# Substitutions in a minibinder against a Lokiarchaeota nucleotidyl transferase domain

The starting design was a 94-residue minibinder set against a polymerase nucleotidyl transferase domain-containing protein from a Candidatus Lokiarchaeota archaeon.

Target: MNSNELKKLREDLIDLKRKNEVVLFGSHVEGGVRPISDIDVAVLSLDKDRDKNLKLQKELLGKFPLKYDIHVFELFPIYIQISIVENYLVLFGDLLDISEYFYKYRKRWDDCKYRILSNQFSSNKERLSLLK

Starting design: SKAYLKYKKLQHEYQKKLQKGELSSKEEMKKAIKELIKSAMGVDAEAMKAVVPGDVDDVDVEDLLSPDFAAIFAESGFSGIYFLLLFYQDLFLN

In silico complex, binder last:
Amino acid sequence: MNSNELKKLREDLIDLKRKNEVVLFGSHVEGGVRPISDIDVAVLSLDKDRDKNLKLQKELLGKFPLKYDIHVFELFPIYIQISIVENYLVLFGDLLDISEYFYKYRKRWDDCKYRILSNQFSSNKERLSLLK
Amino acid sequence: SKAYLKYKKLQHEYQKKLQKGELSSKEEMKKAIKELIKSAMGVDAEAMKAVVPGDVDDVDVEDLLSPDFAAIFAESGFSGIYFLLLFYQDLFLN
């Protein structure tokens, strides 16, 4: 992701900047972008309340161009959350505050990862290879 | 690919309906979830057969709320199905 592309992303998504910390993740951070790949964006609500997070997710639907997939981070299961924690780019918010918040998720993953890894389907193996 | 663009347009249509309150019944939302899965099978049949090995029309949508299936949806690029399942759960299953 070059600086011009990042500037365009921030312009397109400027309405997310208000009191939301926002990160980019997925192929546009990790590489392997295809010509029609969607741009994955996670909004950090900083709130564990499922009903509030679902309301936030609903409010985000239909507000942005089709190429952007906008997700409330706290609604993802832990192994998707940890993939974001391991490789992200800040679009809006304070890098140190985001890193501190994400550290809580890394600690939670460390405490439970062996239980989760022992229960995974084989199809999930590729994502969990990031533990390598 | 043309199949992926078809899926994304369908996903976007249902997202707009949900935002507008136009997916208000249990049966309408079940149908939307099943149509998205059918469209996703045109994109990645292997991933979708791991979730729905049989006929999609016969699936019990509540069975799709498993955390393991959530992982498959998100990893395969079909997180829109996962989030629609979350809204279904919130609206109709408590």

All structures and changes in binding described here were computed, not measured.

The binder sat on the target mainly through helices 1 and 6. In helix 1, Y4 and K8 met the target's acidic D38, K8 also paired with its D69, and H12, Q15, L18 and Q19 lay along its L66 and L61. Helix 6 laid Y82, F83, L86 and F87 over a largely hydrophobic surface that included the target's L54, L75 and F76. From helix 5, A74 touched the target's I80.

Each variant was compared with the template, meaning the best design up to that point.

## L18Q+E75F

The binder's L18 packed against the target's L61, and its E75 grazed the target's I80. Grafting L18Q+E75F onto the template loosened its predicted grip. Q18 still met L61, and F75 settled against I80. A polar amide may be a poorer partner for leucine, but neither substitution was tested alone.

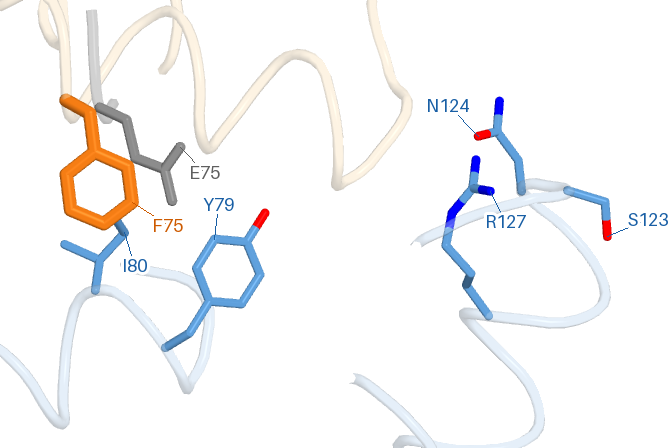
E75F near the target's Y79, I80 and R127, with the old side chain gray, the new one orange and target residues blue. These views use one predicted model apiece and draw its polar contacts as dashes; the discussion ignores those that don't recur across predictions.

## D90I

D90, in binder helix 6, lay against the target's L54 and close to the like charge of its D51. Introducing D90I brought a steep decline in predicted binding. The variant had no reliable placement on the target. Removing a repulsion might have been expected to help, so the contacts do not explain this result.

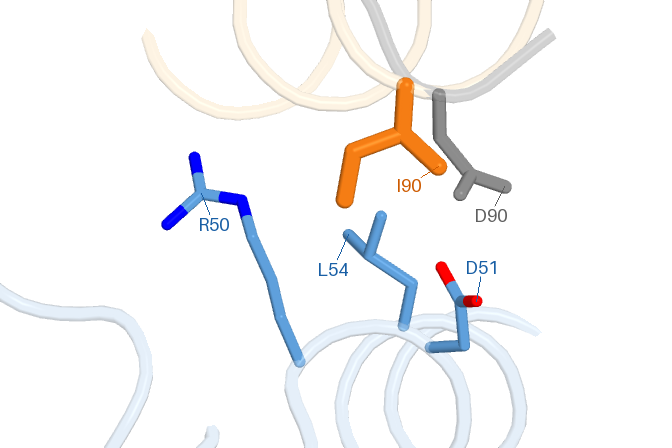
D90I beside the target's R50, D51 and L54.

## Q19I+D68S

The binder's Q19 rested on the target's L61, while D68 in helix 5 made no lasting contact. Q19I+D68S was probably a much worse binder, according to the prediction. No convincing complex emerged, which left no way to tell which substitution was responsible.

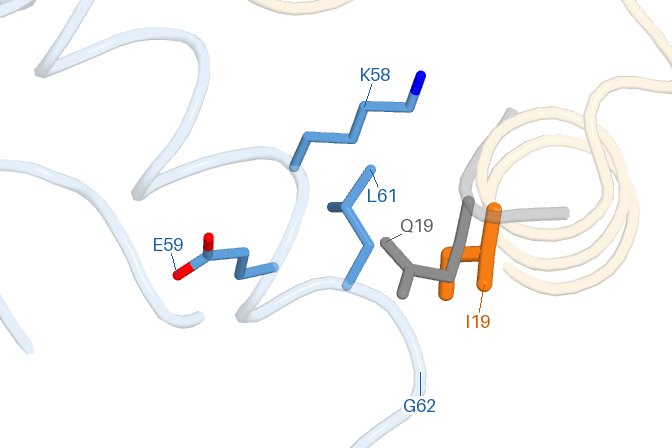
Q19I, overlaid on the template's pose, with the target's K58, E59, L61 and G62.

## A71I

A71, in binder helix 5, had no consistent contact with the target. The prediction classed A71I as affinity-enhancing. The isoleucine packed against the target's Y79, probably because its longer hydrocarbon side chain reached an aromatic surface that a methyl group could not. This variant became the template.

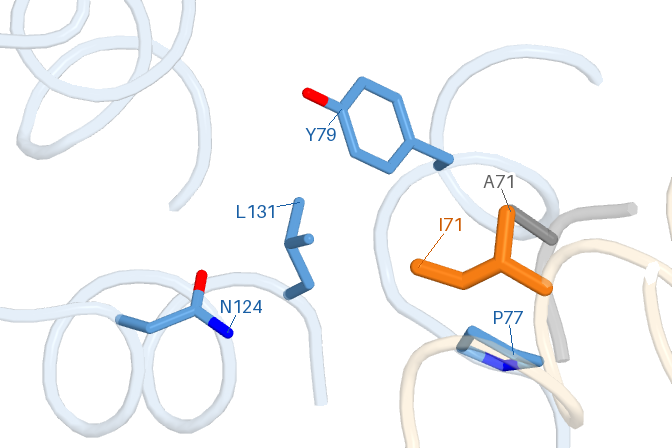
A71I among the target's P77, Y79, N124 and L131.

## L86R

In the template, L86 of helix 6 packed against the target's L54 and L75. Putting in L86R greatly weakened the modelled hold on the target, and the binder no longer docked with any certainty. A long, charged side chain probably suited those leucines badly, especially with the target's positive R50 nearby.

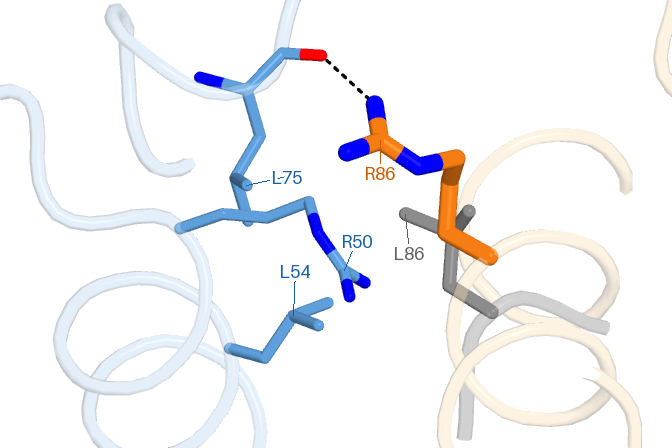
L86R with the target's R50, L54 and L75.

## L86Q

L86Q replaced the same leucine, the partner of the target's L54 and L75, with a neutral amide. The result was a decline in predicted binding. Q86 hydrogen-bonded to the target's R50 but gave up the packing on both leucines. The new bond apparently did not repay the lost hydrophobic contact.

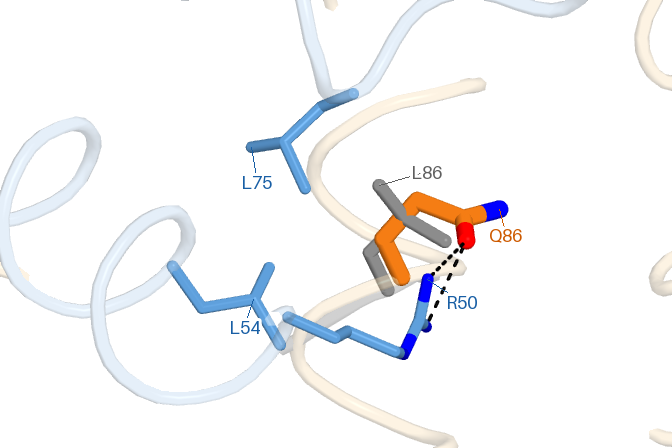
L86Q beside the target's R50, L54 and L75.

## S1M+L86V

S1M changed the binder's first residue, which brushed the target's I36, and L86V shortened the side chain lying on the target's L54 and L75. The pair was predicted to bind far more weakly. M1 still only brushed I36, V86 scarcely reached the target's R50 and L54, and the binder's Q89 lost its hydrogen bond to R50. Valine was probably too short to fill the site, although an effect of S1M cannot be excluded.

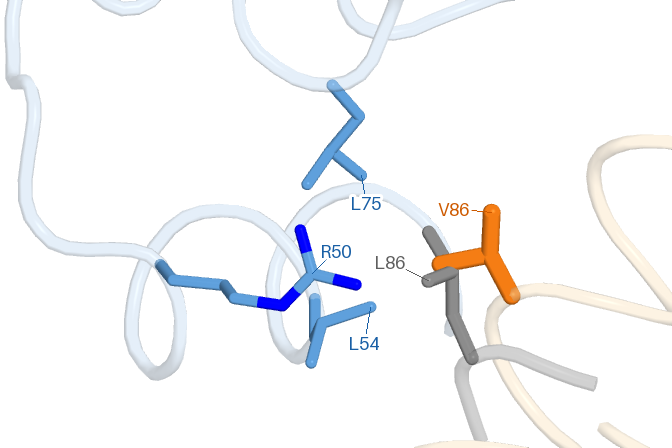
L86V and the target's R50, L54 and L75.

## L5G+F87D

The binder's L5 skimmed the target's I36, whereas F87 in helix 6 lay across its L54, Q57, K58 and L61. L5G+F87D was computed to be strongly affinity-reducing, and no dependable pose was found. Aspartate would put a charge on the surface the ring had covered, and glycine could destabilize helix 1, so either may have contributed.

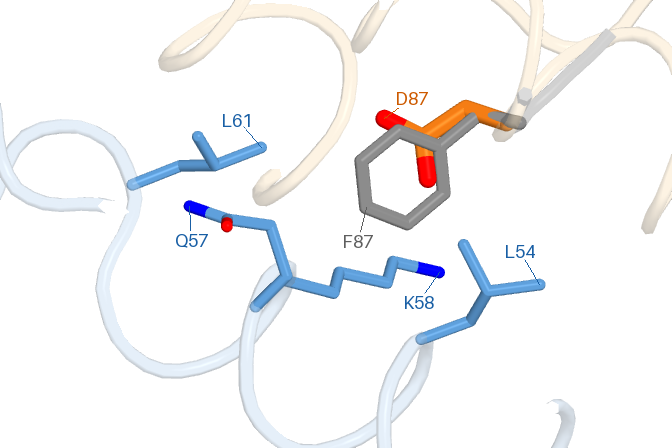
F87D, overlaid on the template's pose, with the target's L54, Q57, K58 and L61.

## I37V

I37, in binder helix 2, made no regular contact with the target. Adding I37V to the template left its predicted grip about the same. Valine also stayed clear of the target, and the fold presumably tolerated the small trim. The template kept its isoleucine.

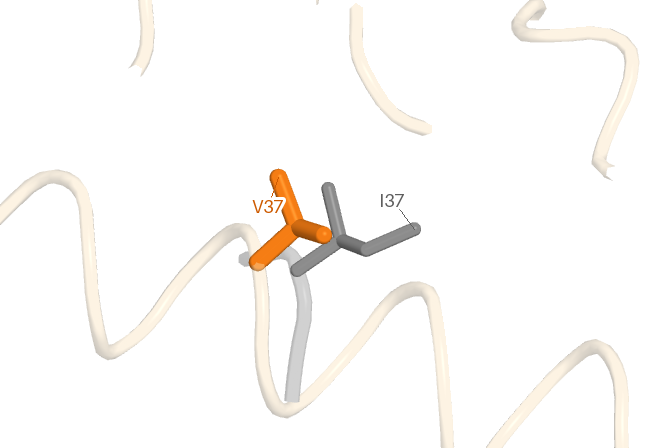
I37V, with no target residue near enough to draw.

## F87P

F87P put proline in place of the ring that covered the target's L54, Q57, K58 and L61. Predicted binding fell sharply. P87 made no stable contact, and the binder shifted. Its Y4, L18 and Y82 lost interactions with the target, while new ones appeared, including a salt bridge from its D44 to the target's R34. Proline probably both removed an anchor and distorted helix 6.

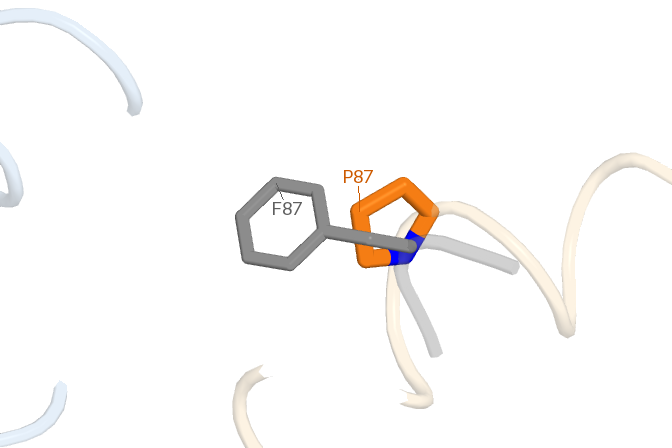
F87P, with the earlier binder overlaid on the variant's pose and no target residue close enough to draw.

## D68M+L86Y

The binder's D68 had no persistent partner on the target, and its L86 sat on the target's L54 and L75. D68M+L86Y was expected to be a far poorer binder. The prediction could not place it securely. Tyrosine may have been too bulky for a site that suited leucine, but D68M was never tested separately.

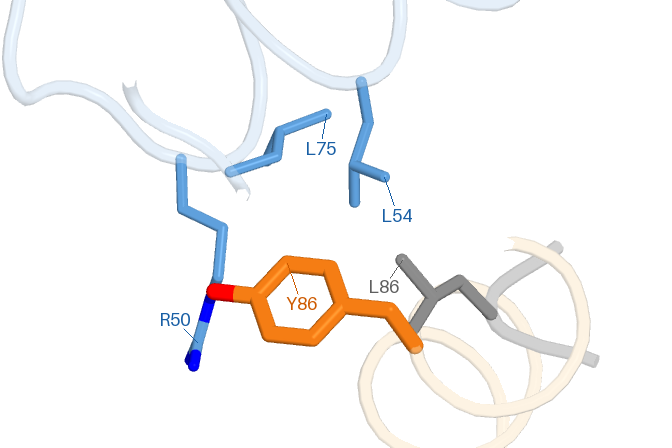
L86Y next to the target's R50, L54 and L75.

## A74I

A74, in binder helix 5, touched only the target's I80. A74I came out as affinity-enhancing in the prediction. I74 kept that contact and extended to the target's F76 and P77, and the neighbouring binder residue E75 now packed on I80. The larger side chain probably filled out a hydrophobic patch that alanine had left partly uncovered. A74I joined A71I in the template.

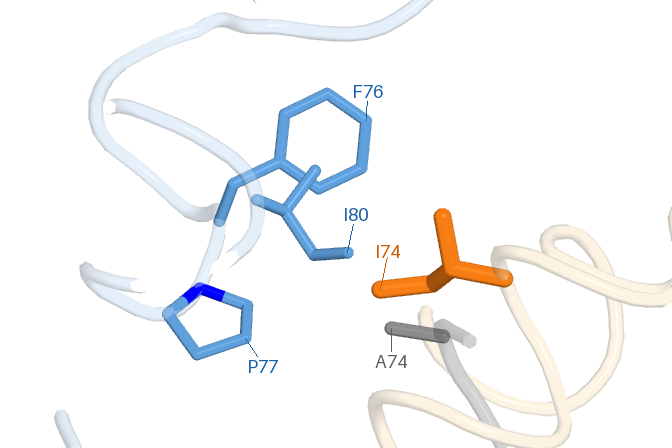
A74I with the target's F76, P77 and I80.

## F87Y

F87Y added a hydroxyl to the ring lying on the target's L54, Q57, K58 and L61. It loosened the template's modelled grip. Y87 hydrogen-bonded to the backbone of L54 and K58 but no longer packed on L61. In binder helix 1, Q19 gained hydrogen bonds to the target's backbone, while H12 lost the target's G62 and L18 lost L61. Accommodating the hydroxyl seems to have cost more in packing than the new bonds returned.

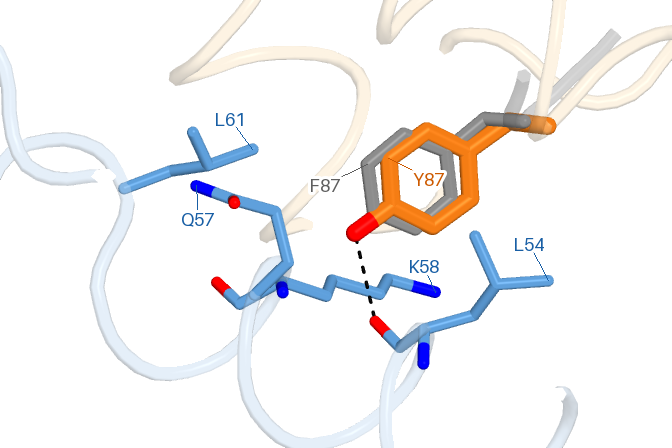
F87Y against the target's L54, Q57, K58 and L61.

## Q19F+A70I

The binder's Q19 lay on the target's L61, and A70 in helix 5 just reached its P77. Introducing Q19F+A70I gave a large drop in predicted binding. F19 packed on the target's K58 and I70 on its Y79 and I80, but the pose moved. Although other contacts formed, the binder's H12, L18 and I74 lost the target's G62, L61 and P77, respectively. The added bulk at either site may have pushed the binder out of its seat.

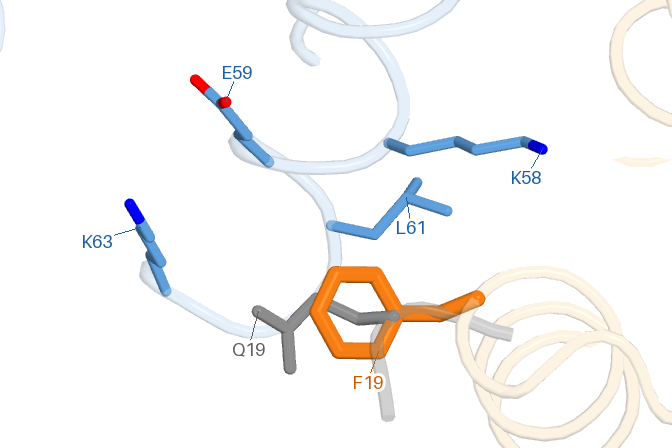
Q19F near the target's K58, E59, L61 and K63.

## F83Y

F83, in binder helix 6, packed against the target's Q57, H71, L75 and F76. The prediction marked F83Y as probably a neutral change. Y83 hydrogen-bonded to Q57 and H71 but lost L75 and F76. The binder's Q19 gained a hydrogen bond, while its K8, L18 and Y82 lost some packing. Polar gains and packing losses appeared to cancel, and the template kept phenylalanine.

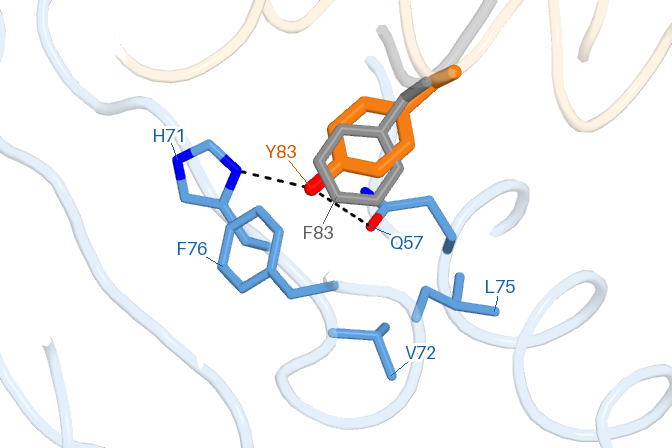
F83Y among the target's Q57, H71, L75 and F76.

## P67K

In this template, P67 of binder helix 5 rested against the target's L128 and L131. P67K was predicted to be severely affinity-reducing, and it yielded no trustworthy bound arrangement. Lysine would bring a charge up to those leucines, and the rigid proline may also have helped shape the start of the helix.

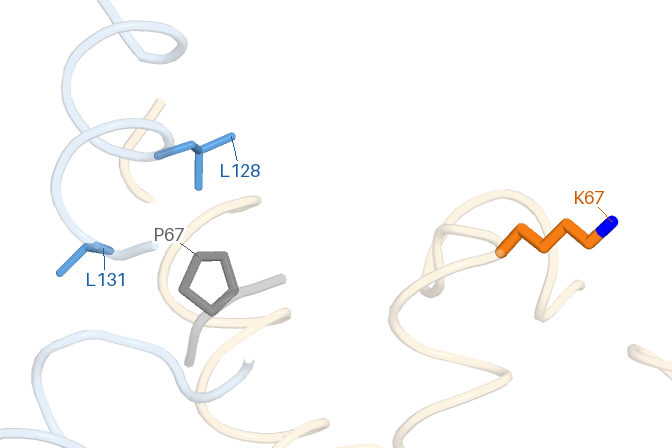
P67K, overlaid on the template's pose, with the target's L128 and L131.

## Q15N+S79T

The binder's Q15 packed on the target's L61, and its S79, in helix 6, lightly touched the target's H71. Grafting on Q15N+S79T tightened the predicted grip. N15 stayed on L61 and T79 packed against the target's H71 and F76, although the binder's E75 lost the target's I80. Threonine's extra methyl group offers a plausible explanation, but the credit belongs to the pair. Both substitutions were kept.

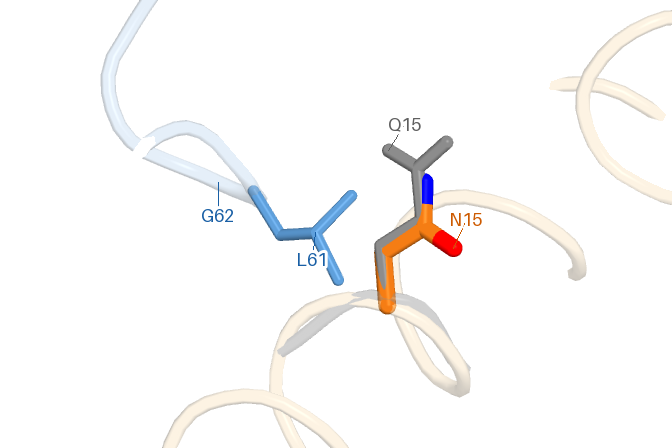
Q15N beside the target's L61 and G62.

## Q15N+A71I+A74I+S79T

The best design carried these four substitutions. It was predicted to bind far better than the starting design, and its interface was modelled with confidence.

Final design: SKAYLKYKKLQHEYNKKLQKGELSSKEEMKKAIKELIKSAMGVDAEAMKAVVPGDVDDVDVEDLLSPDFAIIFIESGFTGIYFLLLFYQDLFLN

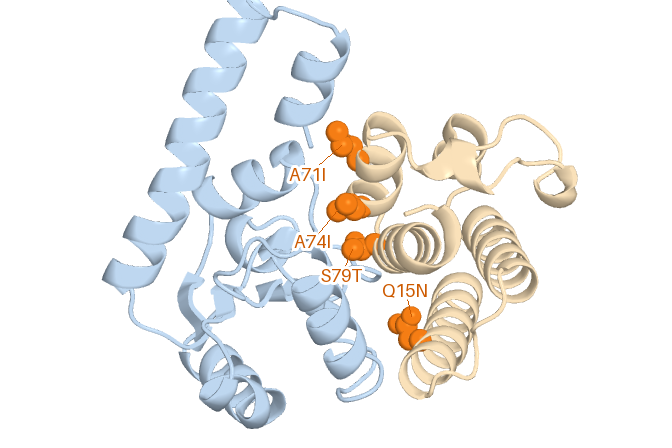
The whole final complex, with the target pale blue, the binder pale orange and the side chains that differ from the start as orange spheres.

For this target, the predictions favored close hydrophobic packing by binder helices 5 and 6. Isoleucine suited position 71, against the target's Y79, and position 74, against its F76, P77 and I80. Position 83 accepted phenylalanine or tyrosine, whereas 87 did best with phenylalanine. Leucine was preferred at 86 over everything tried, although it was not among the final model's main contacts. T79 was favored in combination with N15.

Around that core, the modelled interface relied on the binder's Y4 and K8 at the target's acidic D38 and D69, and on H12, N15, L18 and Q19 along its loop from L61 to L66. The binder's Y82 hydrogen-bonded to the target's L75 backbone, and its Q89 to the target's R50. Of these polar anchors, none was tested by substitution.

The predictions argued against charge at binder positions 67, 86 and probably 87, against proline at 87, and against isoleucine in place of D90, despite the like charge nearby. They also gave no reward for hydrogen bonds gained at the expense of hydrophobic packing.